# Side-chain replacements at a nanobody interface with Thermocrinis Cas6

The surface covered by the nanobody consisted mainly of β-strands and adjoining loops, where hydrophobic patches lay among several glutamates. It belonged to Cas6 from Thermocrinis, an endoribonuclease that processes CRISPR precursor RNA.

Target sequence: MPVLVELSFRLKEVPEVLYPADVHGLFFNLFEESIAERLHREPKKPFSIKGFSLENSTLRLELALLEDKLYPALIHGYYFPKRDLHLRGIALNPIKGKGLKEKKALSYQELLETEPHRKLQMEFFSPTAFNRFKFDYPLPEPHLVFYNLASRWNTFSEIPIEISETEILKNTMVYEFEGATQEFVIDQKLKRVGFVGRVVFLVKDPEVAKKLSVLALFSNFAGVGIKTTMGMGAVKASLKGAIQRSSPEN

Starting nanobody: QVQLVESGGGLVQPGGSLRLSCVASGFPPGIFRYSAMGWFRQAPGKEREGLSRIGPRTFIYTSYSDSVKGRFTISRDNAKNTVYLQMNSLKPEDTAVYYCARRKYIPVIGGEYDYWGQGTQVTVSS

Co-folded model of the target and the binder:
């Protein structure tokens, strides 16, 4: 079951610099070694880091879990850490009582019940890119976005969404587009370029619209594109223009 | 092209307050909200000092240098393409030219800045 979670931590002091790679490392330190080792090995990660903030010595981390067994393990590791937690060599502690918040939870079955919509709005609020041969491709073309989501959906859901890049391309256009490329710094030595902005996708075929509507809502958990475990590809999707069912009269 | 324009500086007595504004223009429509911003100051004969940072909308985080922590507050209004610095309990040592800047990279706390404003003078004196 996809779950969106917010974790808060109190830092002893504010670091001079904080990279996404540091926060990624903190996330892994919340799990038992066996679970952390498995997460490192998995080619498609069952989580995403949606973002983080540091304000008044409080770190807030927003993340999504795509696999049922991870949530209980995260709760346990947050409240009963097996080791002292550090970020950039600075000690940090969970916040008693309110430090872990379940923001949203939707099962894969519940997501499949999504009504089809013609307009799928997606806000790319962290740099989003796709792996294209020898380099990253930082433009959110419909087939890159939704095929990436379908691939991740099919990894973690028991019920697949079968759709090809060609089928998406033939049935989906960019209706509204507002954005630019920006660099995303993962750590001191690693930078990536991705898209930030807002796109509205318009979907022609009702059957395709159903599939893409489900995948759009899934993106609120999974993120889109490369390095979603580092805070890239964090998106907010909303559905517009519901396709009405025929009246059951007559 | 991107331009940053600071305003709100001036002469103020010790213990007083000022609010600085930084208006951004030349960004593609709707992109300012995805920019990370910072405030800096430079007193005569001193190196430029980083004061405060604010992240883009989705990585909203703030940090403050020890010299201004608890007295200064950074904020932003994305609808107006504006970043603010509220400065309270001002001291003579806060006298400097104040600059806003856009960070070159996101979502890093710290890092390089690629666009700078012209600066606004703040003078704290009896």

None of these binders was made or assayed, and all structures and binding effects were predictions. Each mutant was built on and compared with the template, the best design up to that point. Numbering ran sequentially along each chain, without an antibody scheme, and residues not marked as the target's belong to the nanobody.

## Ile60Glu+Ile106Pro

If Ile60Glu+Ile106Pro were made, binding would probably be greatly improved. In CDR2, Ile60 had grazed target Ser53, whereas Glu60 formed a backbone hydrogen bond with target Arg60. In CDR3, Pro106 rested on target Phe184, giving up the isoleucine's backbone bonds to target Glu183 and Val185. The pose shifted, and neither replacement could be credited alone. This mutant became the template.

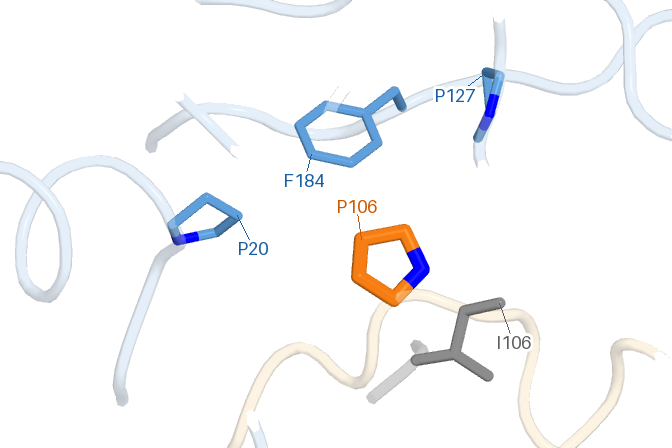
Ile106Pro is shown near target Pro20, Pro127 and Phe184 (blue), with the old side chain gray, the new one orange and the old binder superimposed on the new pose. Here and below, any dashes link polar atoms that lie close in one sampled model; only those that persist from model to model count as bonds in the text.

## Pro29Leu+Ile31Tyr

Predicted affinity for Pro29Leu+Ile31Tyr was severely compromised. In CDR1, Pro29 had lain against target Glu178, and Ile31 against target Gly179, Ala180 and Val196. The mutant had no reliable pose, so crowding by the larger side chains remained a conjecture.

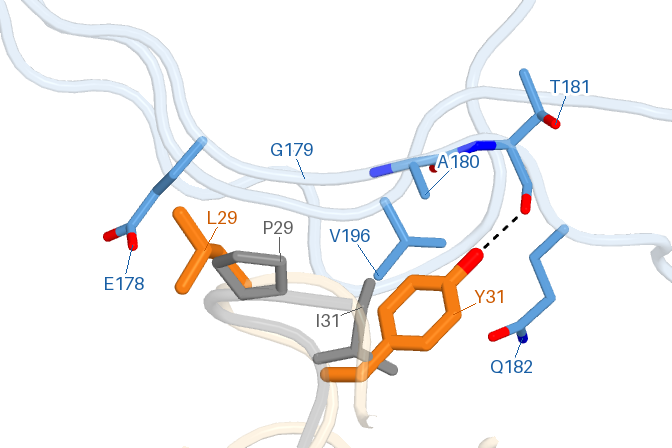
Pro29Leu+Ile31Tyr is shown with target Glu178 to Gln182 and Val196.

## Tyr61Glu+Pro107Glu

The Tyr61Glu+Pro107Glu mutant was predicted to bind better and became the template. Pro107 had scarcely reached target Phe52, but in a shifted pose Glu107 lay against target Pro20 and Phe184 and hydrogen-bonded to the backbone of target Val185. Glu61 lost most of the tyrosine's contact with target Ser53 and Glu55, suggesting that the benefit arose at position 107.

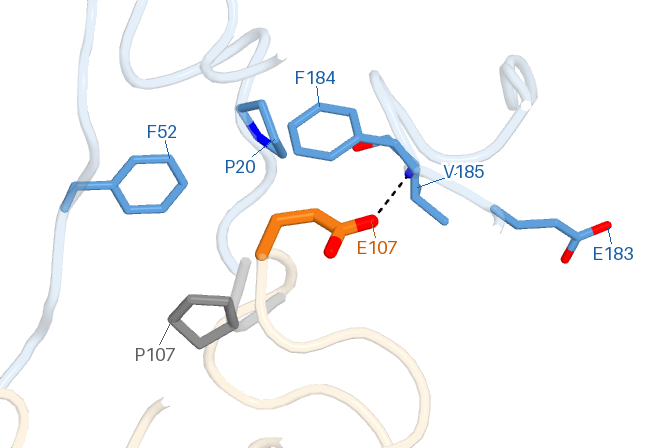
Pro107Glu is shown with target Pro20, Phe52 and Glu183 to Val185.

## Arg57Trp+Glu60Asp

Had Arg57Trp+Glu60Asp been made, binding would probably have been compromised. Arg57 had contacted target Phe125, albeit near the like charge of target Lys236, while Trp57 met target Lys50 and Ala234 instead. Glu60 had no persistent contact in this template, but Asp60 approached target Glu6, where repulsion may have added to the cost.

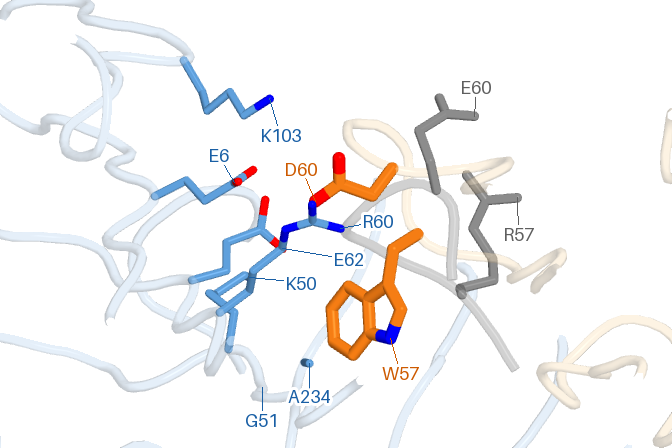
Arg57Trp+Glu60Asp is shown with target residues including Glu6, Lys50, Arg60 and Ala234.

## Arg57Pro+Val108Ala

Computed affinity for Arg57Pro+Val108Ala fell sharply. Pro57 still touched target Phe125, but Ala108 lost the valine's packing against target Tyr19 and Val185 and made only glancing contacts. Reduced hydrophobic burial, a proline constraint on CDR2, or both could have been responsible.

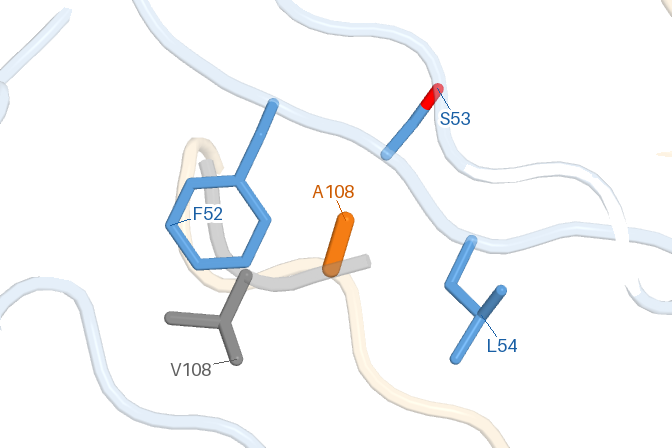
Val108Ala is shown near target Phe52, Ser53 and Leu54, with the old binder superimposed on the new pose.

## Tyr34Phe+Tyr105Phe

The Tyr34Phe+Tyr105Phe mutant was expected to bind far worse. Removing the hydroxyls eliminated hydrogen bonds from Tyr34 to target Glu123 and from Tyr105 to target Glu183 and Lys191. Both rings found packing in the shifted pose, which suggested that aromatic contact alone was insufficient at one or both sites.

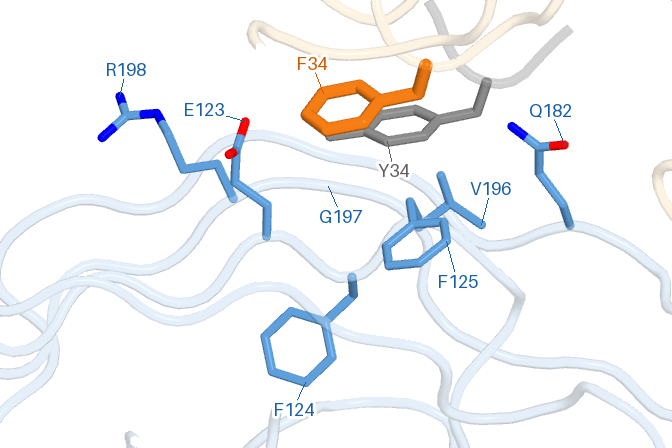
Tyr34Phe is shown with target residues including Glu123, Phe125, Val196 and Gly197.

## Phe59Ile+Ile109Met

If Phe59Ile+Ile109Met were introduced, binding would probably be severely impaired. Phe59 had rested on target Gly51, while Ile109 had paired with the backbone of target Leu18 and packed against target Phe52 to Leu54. The mutant could not be placed with confidence, leaving the cause unresolved.

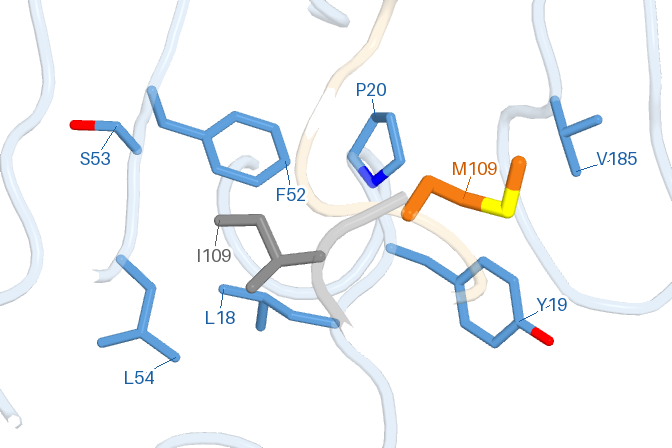
Ile109Met is shown with target residues including Leu18, Phe52 and Leu54.

## Phe59Tyr

Predicted affinity for Phe59Tyr was greatly reduced. One added hydroxyl left the complex without a dependable pose. The site around target Gly51 may have lacked room for it, or a partner to compensate for burying a polar group.

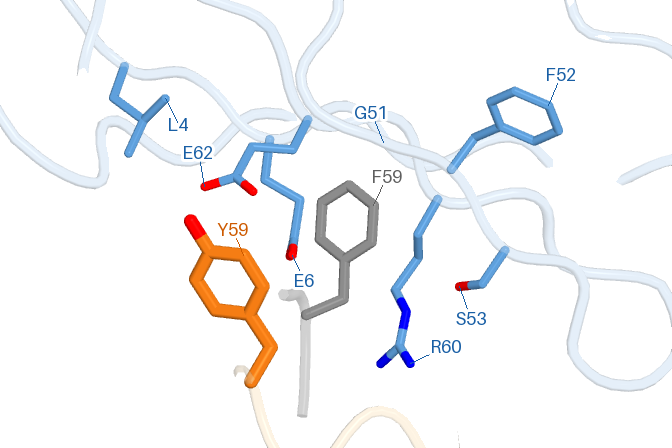
Phe59Tyr is superimposed on the earlier pose, near target Gly51 to Ser53, Arg60 and Glu62.

## Glu61Tyr

The Glu61Tyr mutant was modelled as binding better and became the template. Where the glutamate had only brushed target Ser53, the restored ring lay against target Ser53 and Glu55, plausibly suiting an acidic neighbor better than another carboxylate did. This reversion also isolated Pro107Glu as the source of the earlier paired gain.

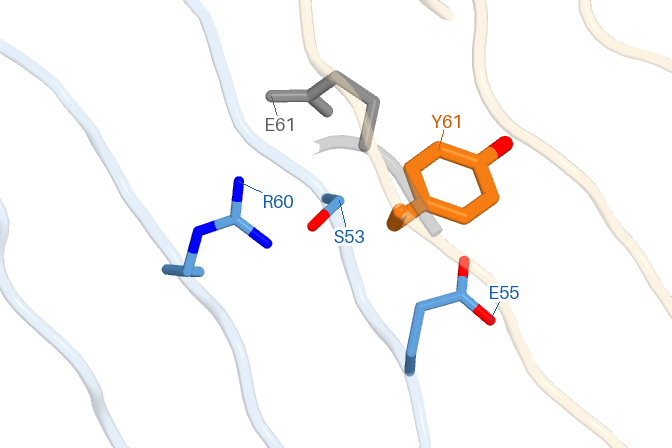
Glu61Tyr is shown with target Ser53, Glu55 and Arg60.

## Tyr105Asp

Had Tyr105Asp been made, binding would probably have suffered greatly. Asp105 kept contact with target Val185 but lost the hydrogen bonds to target Glu183 and Lys191, along with packing against the lysine. Aspartate was presumably too short to bridge these residues.

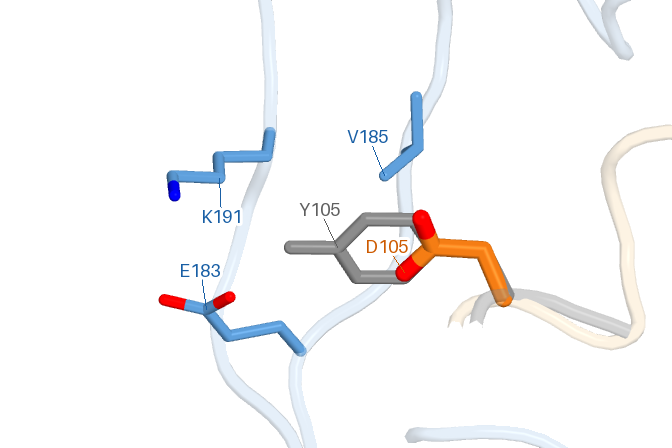
Tyr105Asp is shown with target Glu183, Val185 and Lys191.

## Phe59Thr+Ile109Phe

Modelled affinity for Phe59Thr+Ile109Phe was severely compromised. In this template Phe59 nestled among target Gly51, Phe52, Ser53, Arg60 and Glu62, whereas Thr59 held no lasting contact. Phe109 preserved the backbone bond to target Leu18 and found hydrophobic partners, making position 59 the likelier cause.

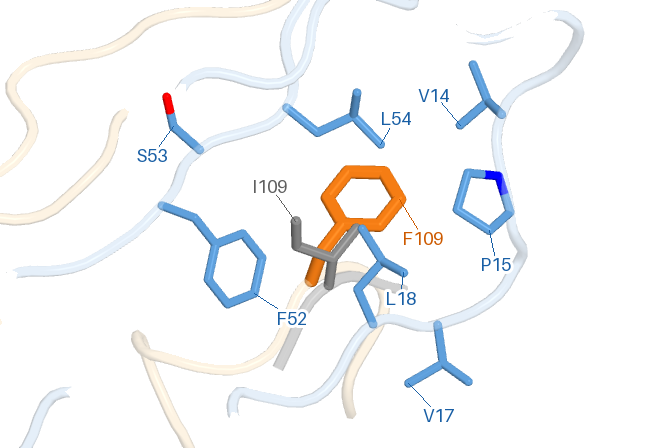
Ile109Phe is shown with target residues including Val14, Leu18 and Leu54.

## Phe59Arg+Gly110Ala

The Phe59Arg+Gly110Ala mutant was predicted to bind much more weakly. Arg59 retained none of the ring's packing, and Ala110, like the glycine, merely skimmed the loop around target Glu16. A flexible, charged chain appeared to be a poor substitute for phenylalanine, although the alanine may also have restricted CDR3.

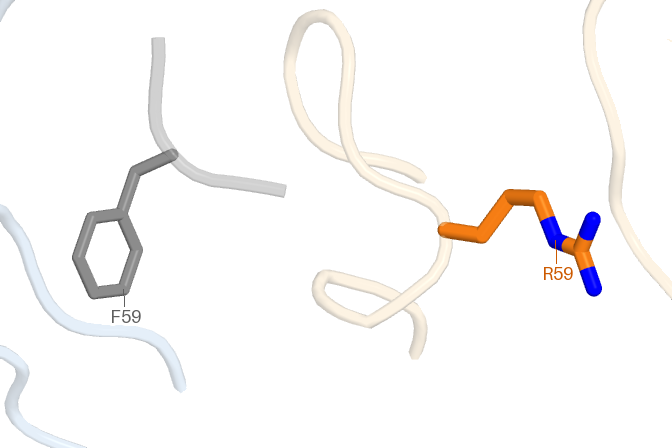
Phe59Arg is shown with the old binder superimposed on the new pose and no target residue near enough to draw.

## Phe59Asn+Tyr105Ile

If Phe59Asn+Tyr105Ile were made, binding would probably be far weaker. The pair removed both the ring beside target Gly51 and the hydroxyl that had reached target Glu183 and Lys191. No trustworthy pose emerged, and either loss might have sufficed.

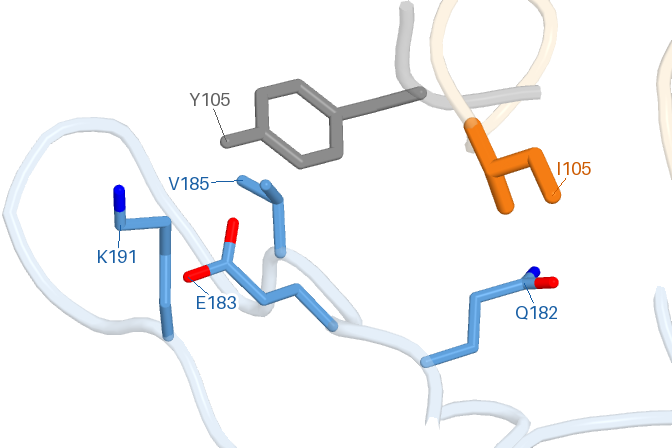
Tyr105Ile is superimposed on the earlier pose, near target Gln182, Glu183, Val185 and Lys191.

## Glu60Ser

Expected affinity for Glu60Ser was compromised. Ser60 lost the backbone hydrogen bond with target Arg60 and lightly touched target Phe52 and Ser53, while the salt bridge from Arg57 to target Glu123 disappeared. The glutamate may therefore have helped to position CDR2 as a whole.

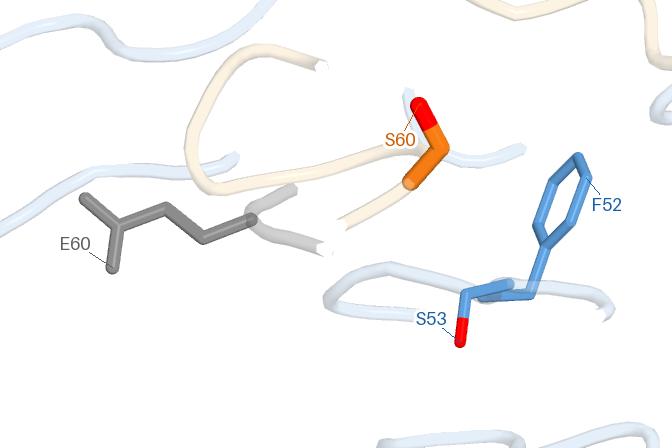
Glu60Ser is shown near target Phe52 and Ser53, with the old binder superimposed on the new pose.

## Ile109Tyr

The Ile109Tyr mutant was predicted to bind about as well as the template, which was retained. Tyr109 kept the backbone bond to target Leu18 and packing against target Leu18 and Leu54, while exchanging target Phe52 and Ser53 for Val14 and Val17. The new contacts apparently balanced those lost.

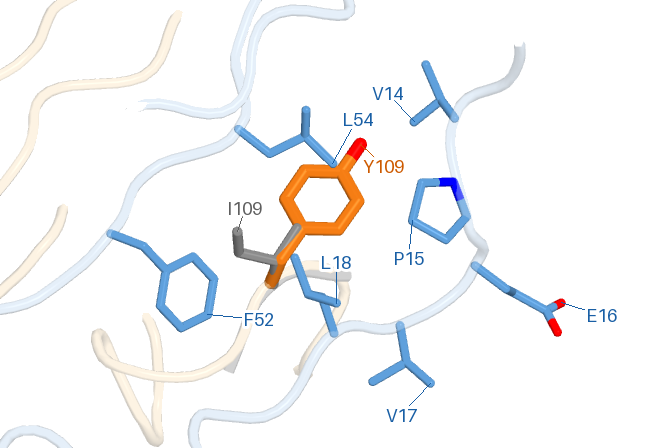
Ile109Tyr is shown with target residues including Val14, Val17, Leu18 and Leu54.

## Tyr34Phe+Ile109Leu

Had Tyr34Phe+Ile109Leu been made, binding would probably have been greatly compromised. Leu109 reproduced the isoleucine's contacts. Phe34 still lay against target Phe125, Val196 and Gly197 but lost the hydrogen bond to target Glu123, which also lost its salt bridge with binder Arg57. The missing hydroxyl was the likelier cause, although it was never removed alone.

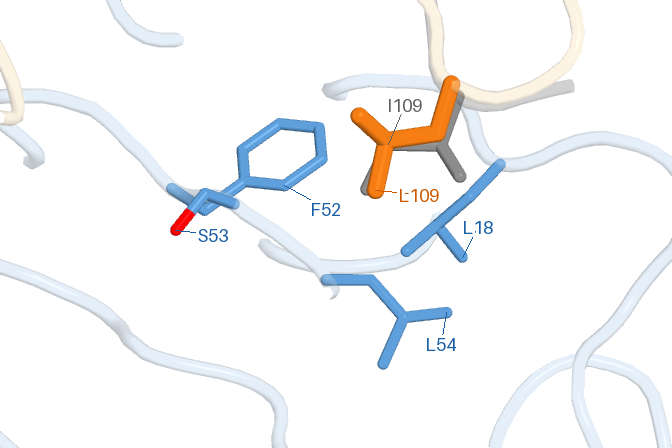
Ile109Leu is shown with target Leu18, Phe52, Ser53 and Leu54.

## Ile60Glu+Ile106Pro+Pro107Glu and the preferences of the site

The best design carried Ile60Glu+Ile106Pro+Pro107Glu. Its interface was modelled with confidence, and it was predicted to bind far better than the starting nanobody.

Final sequence: QVQLVESGGGLVQPGGSLRLSCVASGFPPGIFRYSAMGWFRQAPGKEREGLSRIGPRTFEYTSYSDSVKGRFTISRDNAKNTVYLQMNSLKPEDTAVYYCARRKYPEVIGGEYDYWGQGTQVTVSS

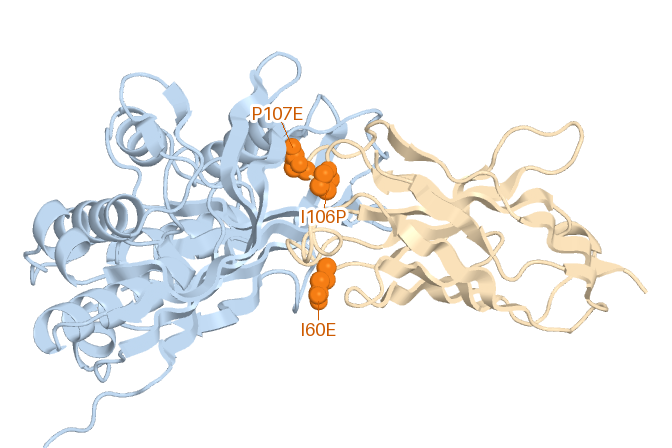
The whole final complex is shown with the target pale blue, the binder pale orange and side chains differing from the start as orange spheres.

The predictions favored aromatic anchors in all three loops. Position 59 called for phenylalanine against target Gly51 to Ser53, and position 105 for a tyrosine reaching target Glu183 and Lys191. On evidence from paired replacements only, position 34 preferred a tyrosine bonded to target Glu123.

Around these anchors, the models favored Glu107 against target Pro20, Phe184 and Val185, Tyr61 beside target Glu55, and Glu60 in CDR2. Support for Pro29, Ile31, Arg57, Pro106 and Val108 was less direct, since none was varied alone. Position 109 accepted either isoleucine or tyrosine, both of which combined hydrophobic packing with backbone pairing to target Leu18.

The changes to avoid, according to the predictions, were shortening Glu60, placing an acid at position 61 or 105, stripping the hydroxyls from the anchoring tyrosines, and replacing Phe59, even with tyrosine.